Substitutions in a nanobody against ThiS

The target is the bacterial thiamine biosynthesis protein ThiS: MKILLNGVEKSFDFDSITIKDLTTLISIDRETIVAELNGEIVASEEFGNVTIKDGDKLELIRFVGGG

The starting nanobody, numbered sequentially along its chain, is: EVQLLESGGGLVQAGDSLRLSCAASGRNFYLLSVGWFRQAPGKEREFVAAISGIGGRTYYADSVKGRFTISRDNAKNTVYLQMNSLKPEDTAIYYCAARVSIGPDTIRRVDGYDYWGQGTQVTVSS

Modelled complex:
């Protein structure tokens, strides 16, 4: 699988992955981000239900909470 | 840190079947790709089969397609290599190896793997 992740092409050994598993694979705290998949916003509670496939464009946008 | 332990090797006759196991330690095993490689005396270590962590995508060397099947059991942190219709040319030390599933297309290459087991001997007599 090849995707555009935050503007950079990334390659993976598999054909698809959920956003949740991707955040685990790259060690990102999913509680501090929103995702934009092919122009559509995905909230963190939906990360386990949304699948990324070959050719997708994914933007992971970190937001800072009060802390 | 990932530790790998192969088991299931032995001496068999041509035409027999054998199942190798690769037990892995560590967190998030389901994200690791696991490969089997083998090394016959006097030869370089060569790719046999691999299975990706996510989705279980399988890869095979042409020499083993149709005879060998790779599978994984994430609940047991284990990858299996079922070897059917064994031939004397399958005689080798079999190594399991693991990699994180991100990176260049090197799943078939020795240098694509970061963690290695100690190996298990498979000997196939004619």
């Amino acid at each position: 699988m090849k995707i555009l992740l935050n503007g950079v092409e990334k390659s993976f050994d598999f054909d698809s992955i959920t956003i949740k598993d991707l955040t685990t694979l790259i060690s990102i705290d999913r509680e501090t981000i929103v995702a934009e998949l092919n122009g559509e916003i995905v909230a963190s509670e939906e990360f386990g239900n949304v699948t990324i496939k070959d050719g997708d464009k994914l933007e992971l946008i970190r937001f800072v909470g009060g802390g | 840190e990932v530790q790998l332990l192969e088991s299931g090797g032995g001496l068999v006759q041509a035409g027999d079947s054998l199942r190798l196991s690769c037990a892995a330690s560590g967190r998030n095993f389901y994200l690791l790709s696991v490969g089997w490689f083998r090394q016959a005396p006097g030869k370089e270590r060569e790719f046999v089969a691999a299975i990706s962590g996510i989705g279980g995508r399988t890869y095979y060397a042409d020499s083993v397609k149709g005879r060998f099947t790779i599978s994984r059991d994430n609940a047991k942190n284990t990858v299996y290599l079922q070897m059917n219709s064994l031939k004397p040319e399958d005689t080798a030390i079999y190594y399991c190896a693991a990699r994180v599933s991100i990176g260049p297309d090197t799943i078939r290459r020795v240098d694509g793997y970061d963690y290695w087991g100690q190996g298990t001997q498979v000997t196939v007599s004619s």

All structures and effects on binding are computed predictions that no experiment has tested.

Imagine a mutant that differs from the starting nanobody, our baseline, by p.Asn28Asp, p.Tyr30Met and p.Leu31Gln in CDR1. Asn28 grazes target Thr24, Tyr30 leans on and hydrogen-bonds to target Asp21, and Leu31 covers target Thr24 and Leu25. How would its affinity compare? It is predicted to be lower, and the mutant cannot be placed reliably. Methionine lacks the hydroxyl that suits Asp21, and glutamine is a polar partner for Leu25, so either could contribute.

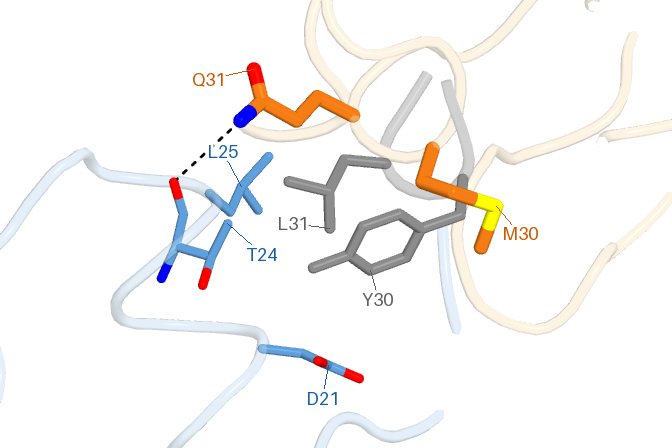
Binder p.Leu31Gln and p.Tyr30Met beside target Asp21, Thr24 and Leu25, with old side chains gray, new ones orange and target residues blue. Dashes in these pictures mark polar contacts in a single prediction; some don't hold up in repeat predictions, and the text doesn't count them.

Tyr59 in CDR2 hydrogen-bonds to the backbone of target Asp13, while Ser101 in CDR3 pairs backbones with Asp13 and touches target Phe14. Do p.Tyr59Phe and p.Ser101Leu increase binding, decrease it or leave it unchanged? They are predicted to decrease it, leaving the pose uncertain. Phenylalanine cannot make the hydroxyl's bond, and leucine may be too large where the backbones meet.

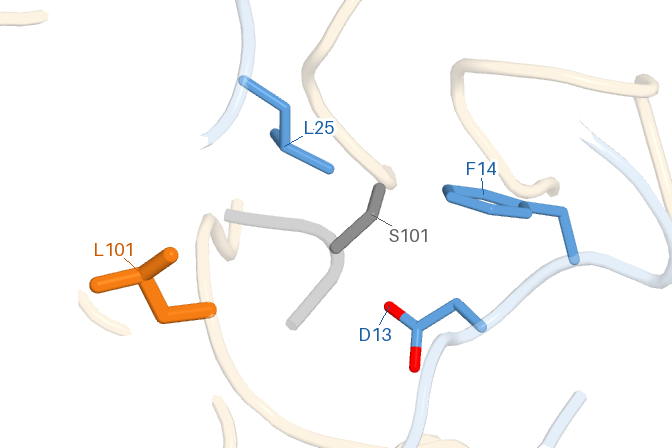
Binder p.Ser101Leu, overlaid on the baseline pose, with target Asp13, Phe14 and Leu25.

Ser33 in CDR1 hydrogen-bonds to target Asp13, which Ser101 and the CDR3 residue Ile107 also touch. Do p.Ser33Arg, p.Ser101Glu and p.Ile107Tyr leave binding intact? No, predicted binding is severely impaired, and no dependable pose emerges. Larger side chains probably crowd Asp13, and the glutamate may also repel it.

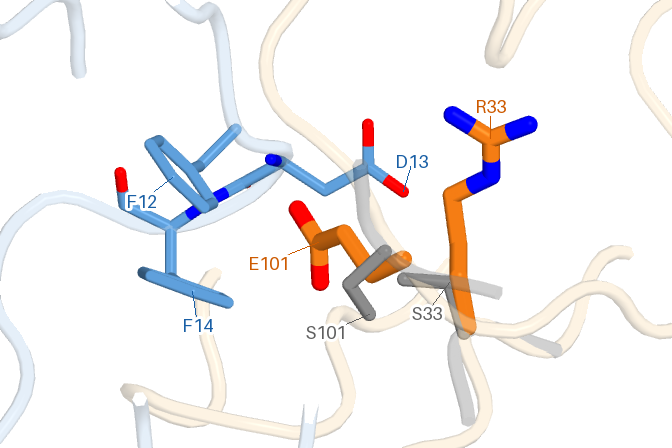
Binder p.Ser101Glu and p.Ser33Arg, overlaid on the baseline pose, with target Phe12, Asp13 and Phe14.

In CDR3, Ile102 rests against target Phe12 and Leu25, and Ile107 against target Asp13. Which way does affinity move with p.Ile102Leu and p.Ile107Leu? Sharply downward, in the prediction, with no trustworthy pose. Leucine is as large and hydrophobic as isoleucine but branches farther from the backbone, so shape may matter at one or both sites.

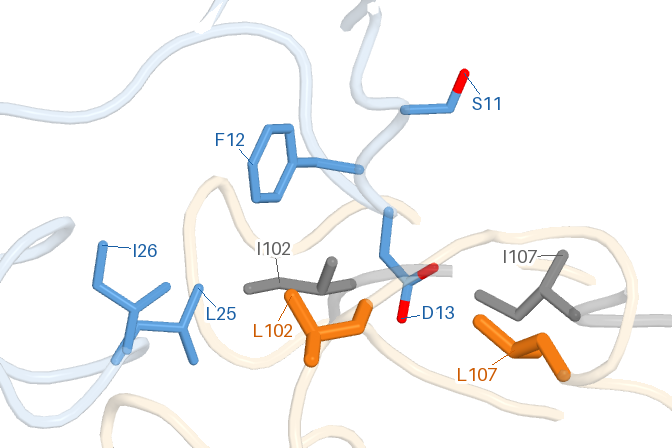
Binder p.Ile102Leu and p.Ile107Leu near target Phe12, Asp13 and Leu25.

Take p.Tyr59Asp and p.Ser101Pro, both replacing residues that bond to the backbone of target Asp13. Is binding tighter, looser or the same? It is predicted to be tighter, and this mutant becomes the baseline. Pro101 keeps the backbone bond and the contacts with Asp13 and Phe14, and also reaches target Leu25, whereas Asp59 makes no lasting contact. Elsewhere, binder Leu31 gains contact with target Asp21 and Arg57 settles against target Asp15, while Ser52 leaves Asp13 and Ile54 leaves Asp21. Proline plausibly stiffens the loop and adds nonpolar surface, though its effect is not isolated.

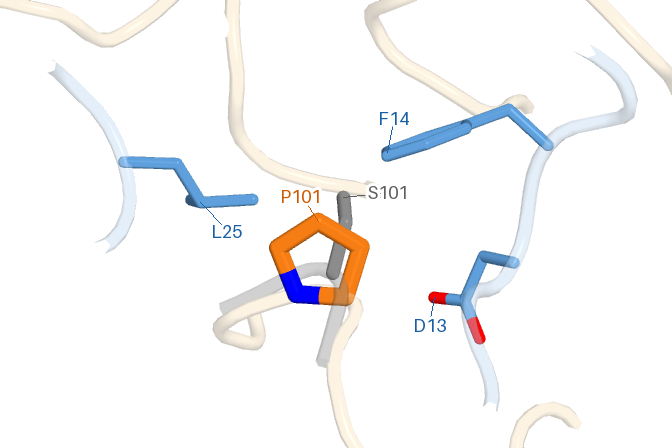
Binder p.Ser101Pro with target Asp13, Phe14 and Leu25.

Suppose the baseline receives p.Tyr30Phe, p.Leu31Ser and p.Arg57Tyr. Tyr30 bonds to target Asp21, Leu31 spans target Asp21, Thr24 and Leu25, and Arg57 in CDR2 forms a salt bridge with target Asp15. How would affinity compare? It is predicted to be much lower, and the pose is unresolved. Losing a hydroxyl, a hydrophobic cover and a positive charge together could account for this.

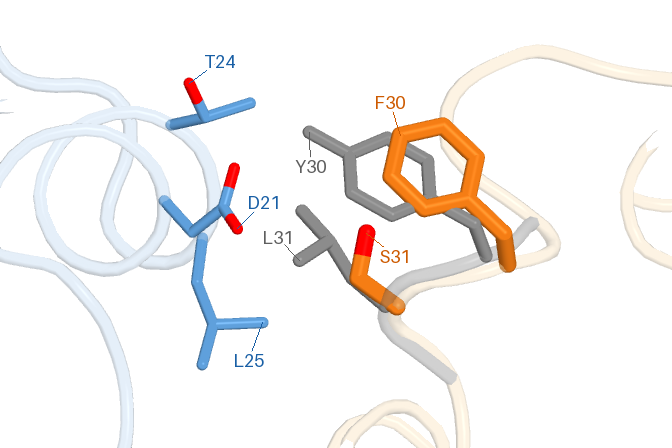
Binder p.Leu31Ser and p.Tyr30Phe, overlaid on the baseline pose, with target Asp21, Thr24 and Leu25.

Leu31 lies on that same target helix, and Gly103 in CDR3 pairs backbones with target Ser11. How would you classify the effect of p.Leu31Tyr with p.Gly103Asp? Predicted binding is greatly decreased, without a reliable pose. Both substitutions add bulk, but the contacts do not explain the result.

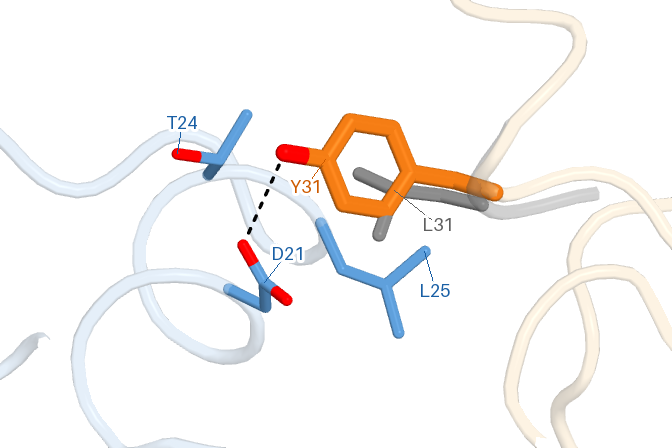
Binder p.Leu31Tyr with target Asp21, Thr24 and Leu25.

Now combine p.Leu31Tyr with p.Asp59Tyr and p.Val100Arg. Leu31 covers the helix, Asp59 has no steady partner, and Val100 in CDR3 only brushes target Leu25. Does binding stay intact? Yes, and it is predicted to improve, so all these substitutions enter the baseline. Tyr31 keeps the helix contacts and adds a hydrogen bond to target Asp21, Tyr59 restores its bond to the backbone of target Asp13, and Arg100 bonds to the backbone of Leu25. Binder Ser52 now touches target Asp13 and Phe14, while Tyr30 keeps only its hydrogen bond to Asp21. The added polar bonds probably help, and Tyr31 is evidently acceptable in this company.

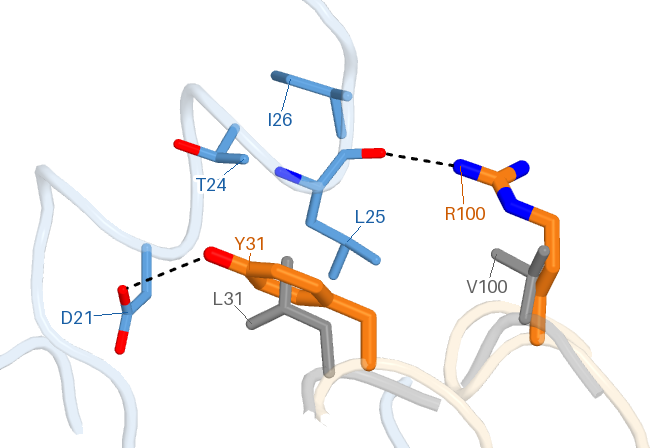
Binder p.Leu31Tyr and p.Val100Arg with target Asp21, Thr24, Leu25 and Ile26.

Tyr31 covers the target helix and bonds to its Asp21, and Ile107 touches target Asp13. Where does affinity go with p.Tyr31Gln and p.Ile107Arg? The prediction moves far downward, and the mutant has no clear placement. Glutamine lacks the ring's broad surface, and arginine, though opposite in charge to Asp13, may not fit the isoleucine's space.

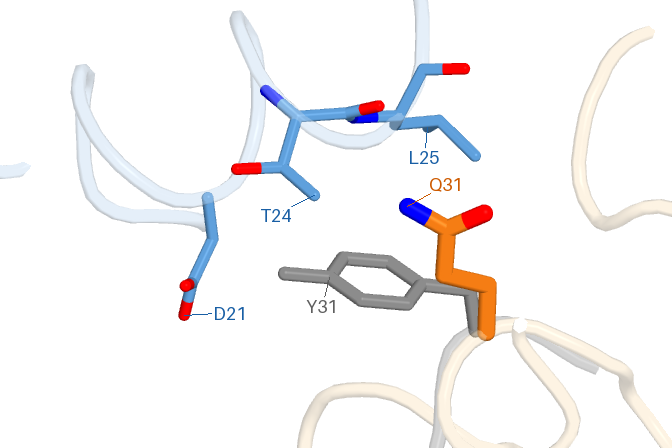
Binder p.Tyr31Gln with target Asp21, Thr24 and Leu25.

What is the verdict on p.Tyr31Ile with p.Arg99Thr, replacing the tyrosine on the helix and a CDR3 arginine that forms a salt bridge with target Asp13? Much looser binding is predicted, with the pose in doubt. Isoleucine cannot hydrogen-bond to target Asp21, and threonine is short and uncharged, so both acidic residues probably lose a partner.

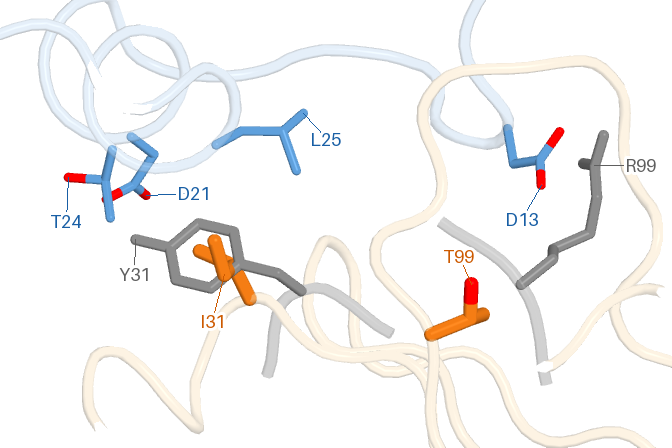
Binder p.Tyr31Ile and p.Arg99Thr with target Asp13, Asp21, Thr24 and Leu25.

Picture a mutant carrying p.Arg57Pro, p.Arg100Lys and p.Pro101Ala. Arg57 pairs with target Asp15, Arg100 bonds to the backbone of target Leu25, and Pro101 touches target Asp13, Phe14 and Leu25. How would its affinity compare? It is predicted to be far lower. Pro57 touches Phe14 but forfeits the salt bridge, Lys100 merely skims Asp13 and Leu25, and Ala101 keeps the backbone bond to Asp13 but no longer reaches Leu25. Binder Tyr30 also loses its bond to target Asp21, and Ser52 leaves Phe14. These losses probably add up, and positive charge alone does not appear to preserve the bond made by Arg100.

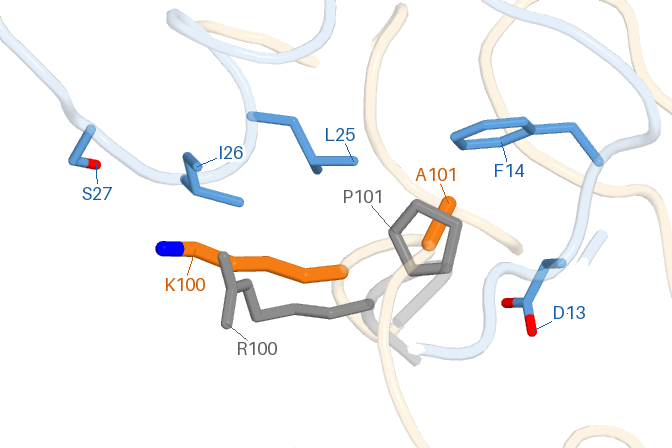
Binder p.Pro101Ala and p.Arg100Lys with target Asp13, Phe14 and Leu25.

Gly103 pairs backbones with target Ser11, and its neighbor Pro104 has no consistent contact. Is binding increased, decreased or unchanged by p.Gly103Asp with p.Pro104Asn? It is predicted to increase, and both substitutions join the baseline. Asp103 retains the backbone bond, while Asn104 lies along target Ser11, Phe12 and Asp13, bonding to Ser11 through backbone and also hydrogen-bonding to Asp13. Unlike proline, asparagine can donate hydrogen bonds, which likely suits this stretch. Asp103 and Tyr31 fared badly together earlier and now coexist, so their surroundings seem to matter.

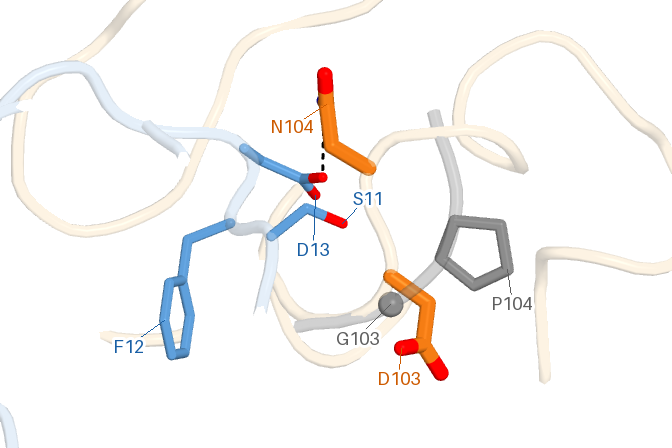
Binder p.Pro104Asn and p.Gly103Asp with target Ser11, Phe12 and Asp13.

Gly53 and Gly55 in CDR2 lightly touch target Phe14, and Asp103 holds the backbone of target Ser11. Does binding survive p.Gly53His, p.Gly55Thr and p.Asp103Glu? No, it is predicted to suffer badly, and no convincing pose is found. The glycines may permit a turn or a close approach that side chains obstruct, although the longer glutamate could also contribute.

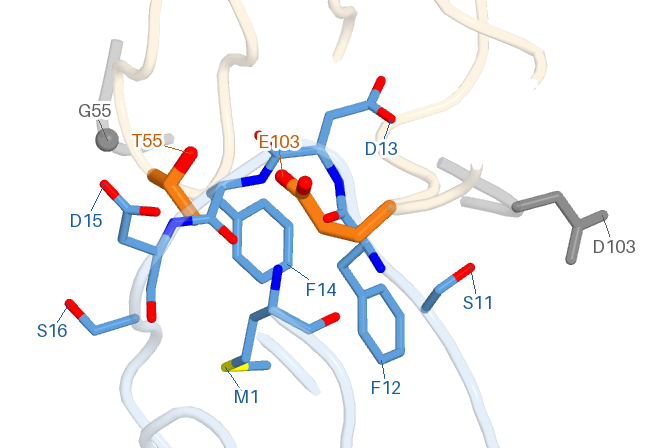
Binder p.Asp103Glu and p.Gly55Thr, overlaid on the baseline pose, with target Ser11, Phe14 and Asp15.

Pro101 touches target Asp13, Phe14 and Leu25, and Ile107 touches Asp13. In which direction do p.Pro101Val and p.Ile107Leu move affinity? Steeply downward, as modelled, with an uncertain pose. Valine lacks the ring that restrains the backbone, and Leu107 appears in a poor mutant again, so either may be responsible.

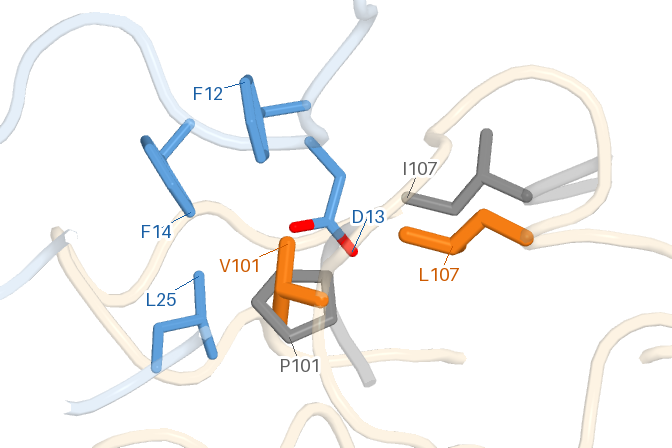
Binder p.Pro101Val and p.Ile107Leu with target Phe12, Asp13, Phe14 and Leu25.

Ile54 in CDR2 nestles against target Phe14 and Ile17, and Tyr59 bonds to the backbone of target Asp13. Do p.Ile54Lys and p.Tyr59Asp give tighter, looser or similar binding? It is predicted to be far looser, with no secure placement. Asp59 was tolerated in an earlier baseline, which casts suspicion on a charged lysine facing hydrophobic residues, though the background has since changed.

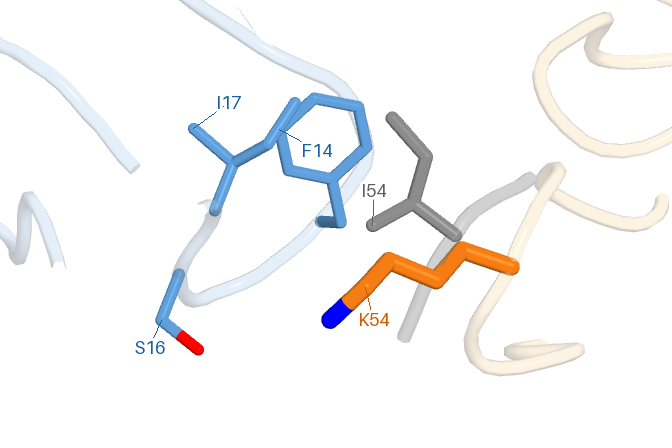
Binder p.Ile54Lys with target Phe14, Ser16 and Ile17.

Consider p.Arg57Ser with p.Asn104Pro, replacing the salt-bridge partner of target Asp15 and the asparagine bonded to target Ser11 and Asp13. How would affinity compare with the baseline? It is predicted to be lower. Ser57 still hydrogen-bonds to Asp15, and Pro104 touches Ser11 and Phe12 but makes no hydrogen bonds. Binder Ile102 also slips off target Leu25. The neutral serine probably only partly replaces the charge pair, and proline has no donor to offer.

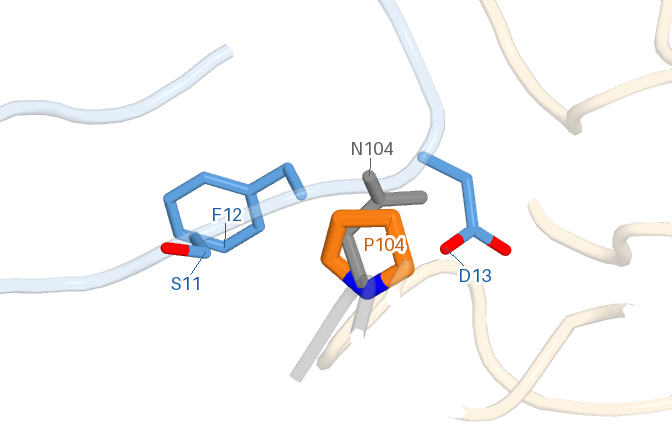
Binder p.Asn104Pro with target Ser11, Phe12 and Asp13.

Arg100 bonds to the backbone of target Leu25, and Asn104 to target Ser11 and Asp13. How would you classify p.Arg100Ile with p.Asn104Tyr? Predicted binding is strongly decreased. Ile100 only grazes Leu25, and binder Ile102 loses contact with it. Tyr104 keeps the backbone bond to Ser11 and meets target Lys2, but abandons Phe12 and Asp13. Isoleucine has no side-chain donor, and tyrosine may be too large for the asparagine's place.

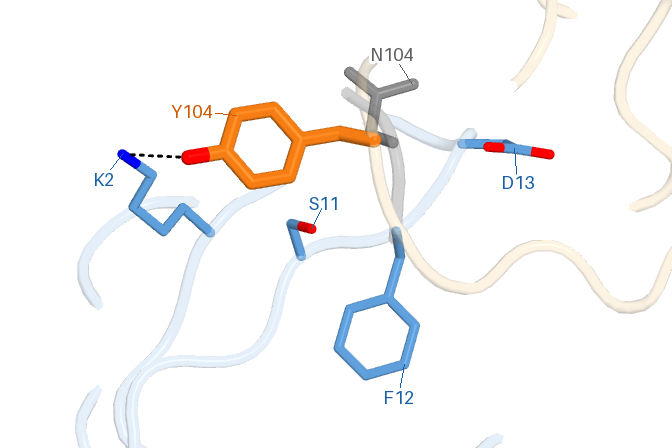
Binder p.Asn104Tyr with target Lys2, Ser11, Phe12 and Asp13.

Gly55 brushes target Phe14, while Tyr59 and Arg99 hold target Asp13 by its backbone and its charge. Do p.Gly55Arg, p.Tyr59Ser and p.Arg99Lys leave binding intact? No, a large loss is predicted, and the pose is unreliable. Arginine may strain the CDR2 turn, serine is probably too short to reach Asp13, and lysine may not reproduce the salt bridge's geometry.

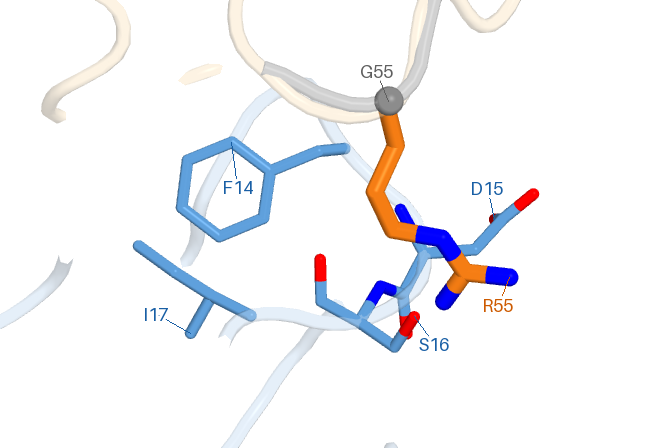
Binder p.Gly55Arg, overlaid on the baseline pose, with target Phe14, Asp15, Ser16 and Ile17.

Tyr30 bonds to target Asp21, and Ser33 and Arg99 both engage target Asp13. Which way does affinity move with p.Tyr30Gly, p.Ser33Arg and p.Arg99Thr? Far downward, by prediction, with no credible pose. An arginine at 33 apparently cannot stand in for the one at 99, though the loss of Tyr30 confounds the comparison.

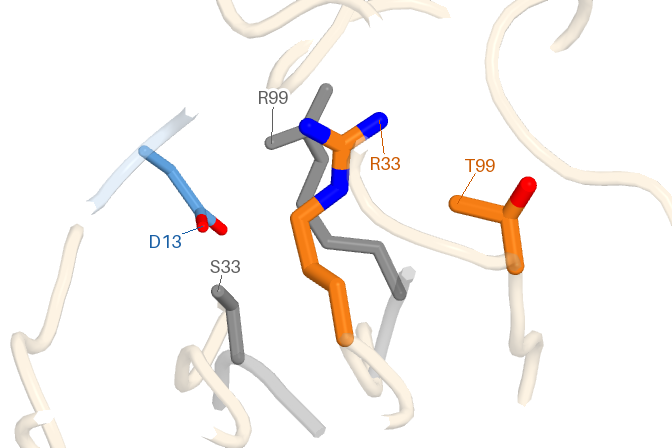
Binder p.Ser33Arg and p.Arg99Thr with target Asp13.

The best design carries p.Leu31Tyr, p.Val100Arg, p.Ser101Pro, p.Gly103Asp and p.Pro104Asn, with Tyr59 restored. It is predicted to bind far better than the start, through a confidently modelled interface: EVQLLESGGGLVQAGDSLRLSCAASGRNFYYLSVGWFRQAPGKEREFVAAISGIGGRTYYADSVKGRFTISRDNAKNTVYLQMNSLKPEDTAIYYCAARRPIDNDTIRRVDGYDYWGQGTQVTVSS

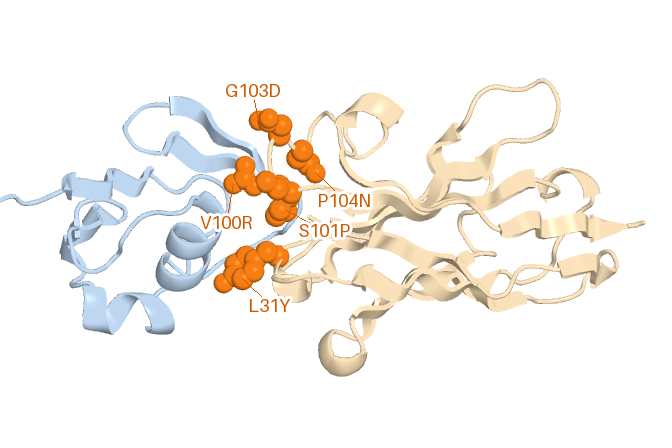
The final complex, with the target pale blue, the binder pale orange and side chains that differ from the start shown as orange spheres.

The predictions favor a binder centered on target Asp13, with Arg99 supplying a positive charge, Ser33, Tyr59 and Asn104 hydrogen bonds, and Ile107 a close fit. Compact Pro101 and Asp103 pair their backbones with target Asp13 and Ser11. The target's hydrophobic residues prefer nonpolar partners: Ile102 against Phe12 and Leu25, Pro101 against Phe14 and Leu25, and Ile54 against Phe14 and Ile17. On the helix, binder Tyr30 and Tyr31 offer hydroxyls to Asp21 and Arg100 reaches the backbone of Leu25, while Arg57 balances Asp15 in the target's loop.

The predictions disfavor crowding target Asp13, removing the binder's arginines, placing charge at binder position 54, enlarging its CDR2 glycines and exchanging its CDR3 isoleucines for leucine. Because every mutant combines substitutions, these preferences for individual positions remain inferences.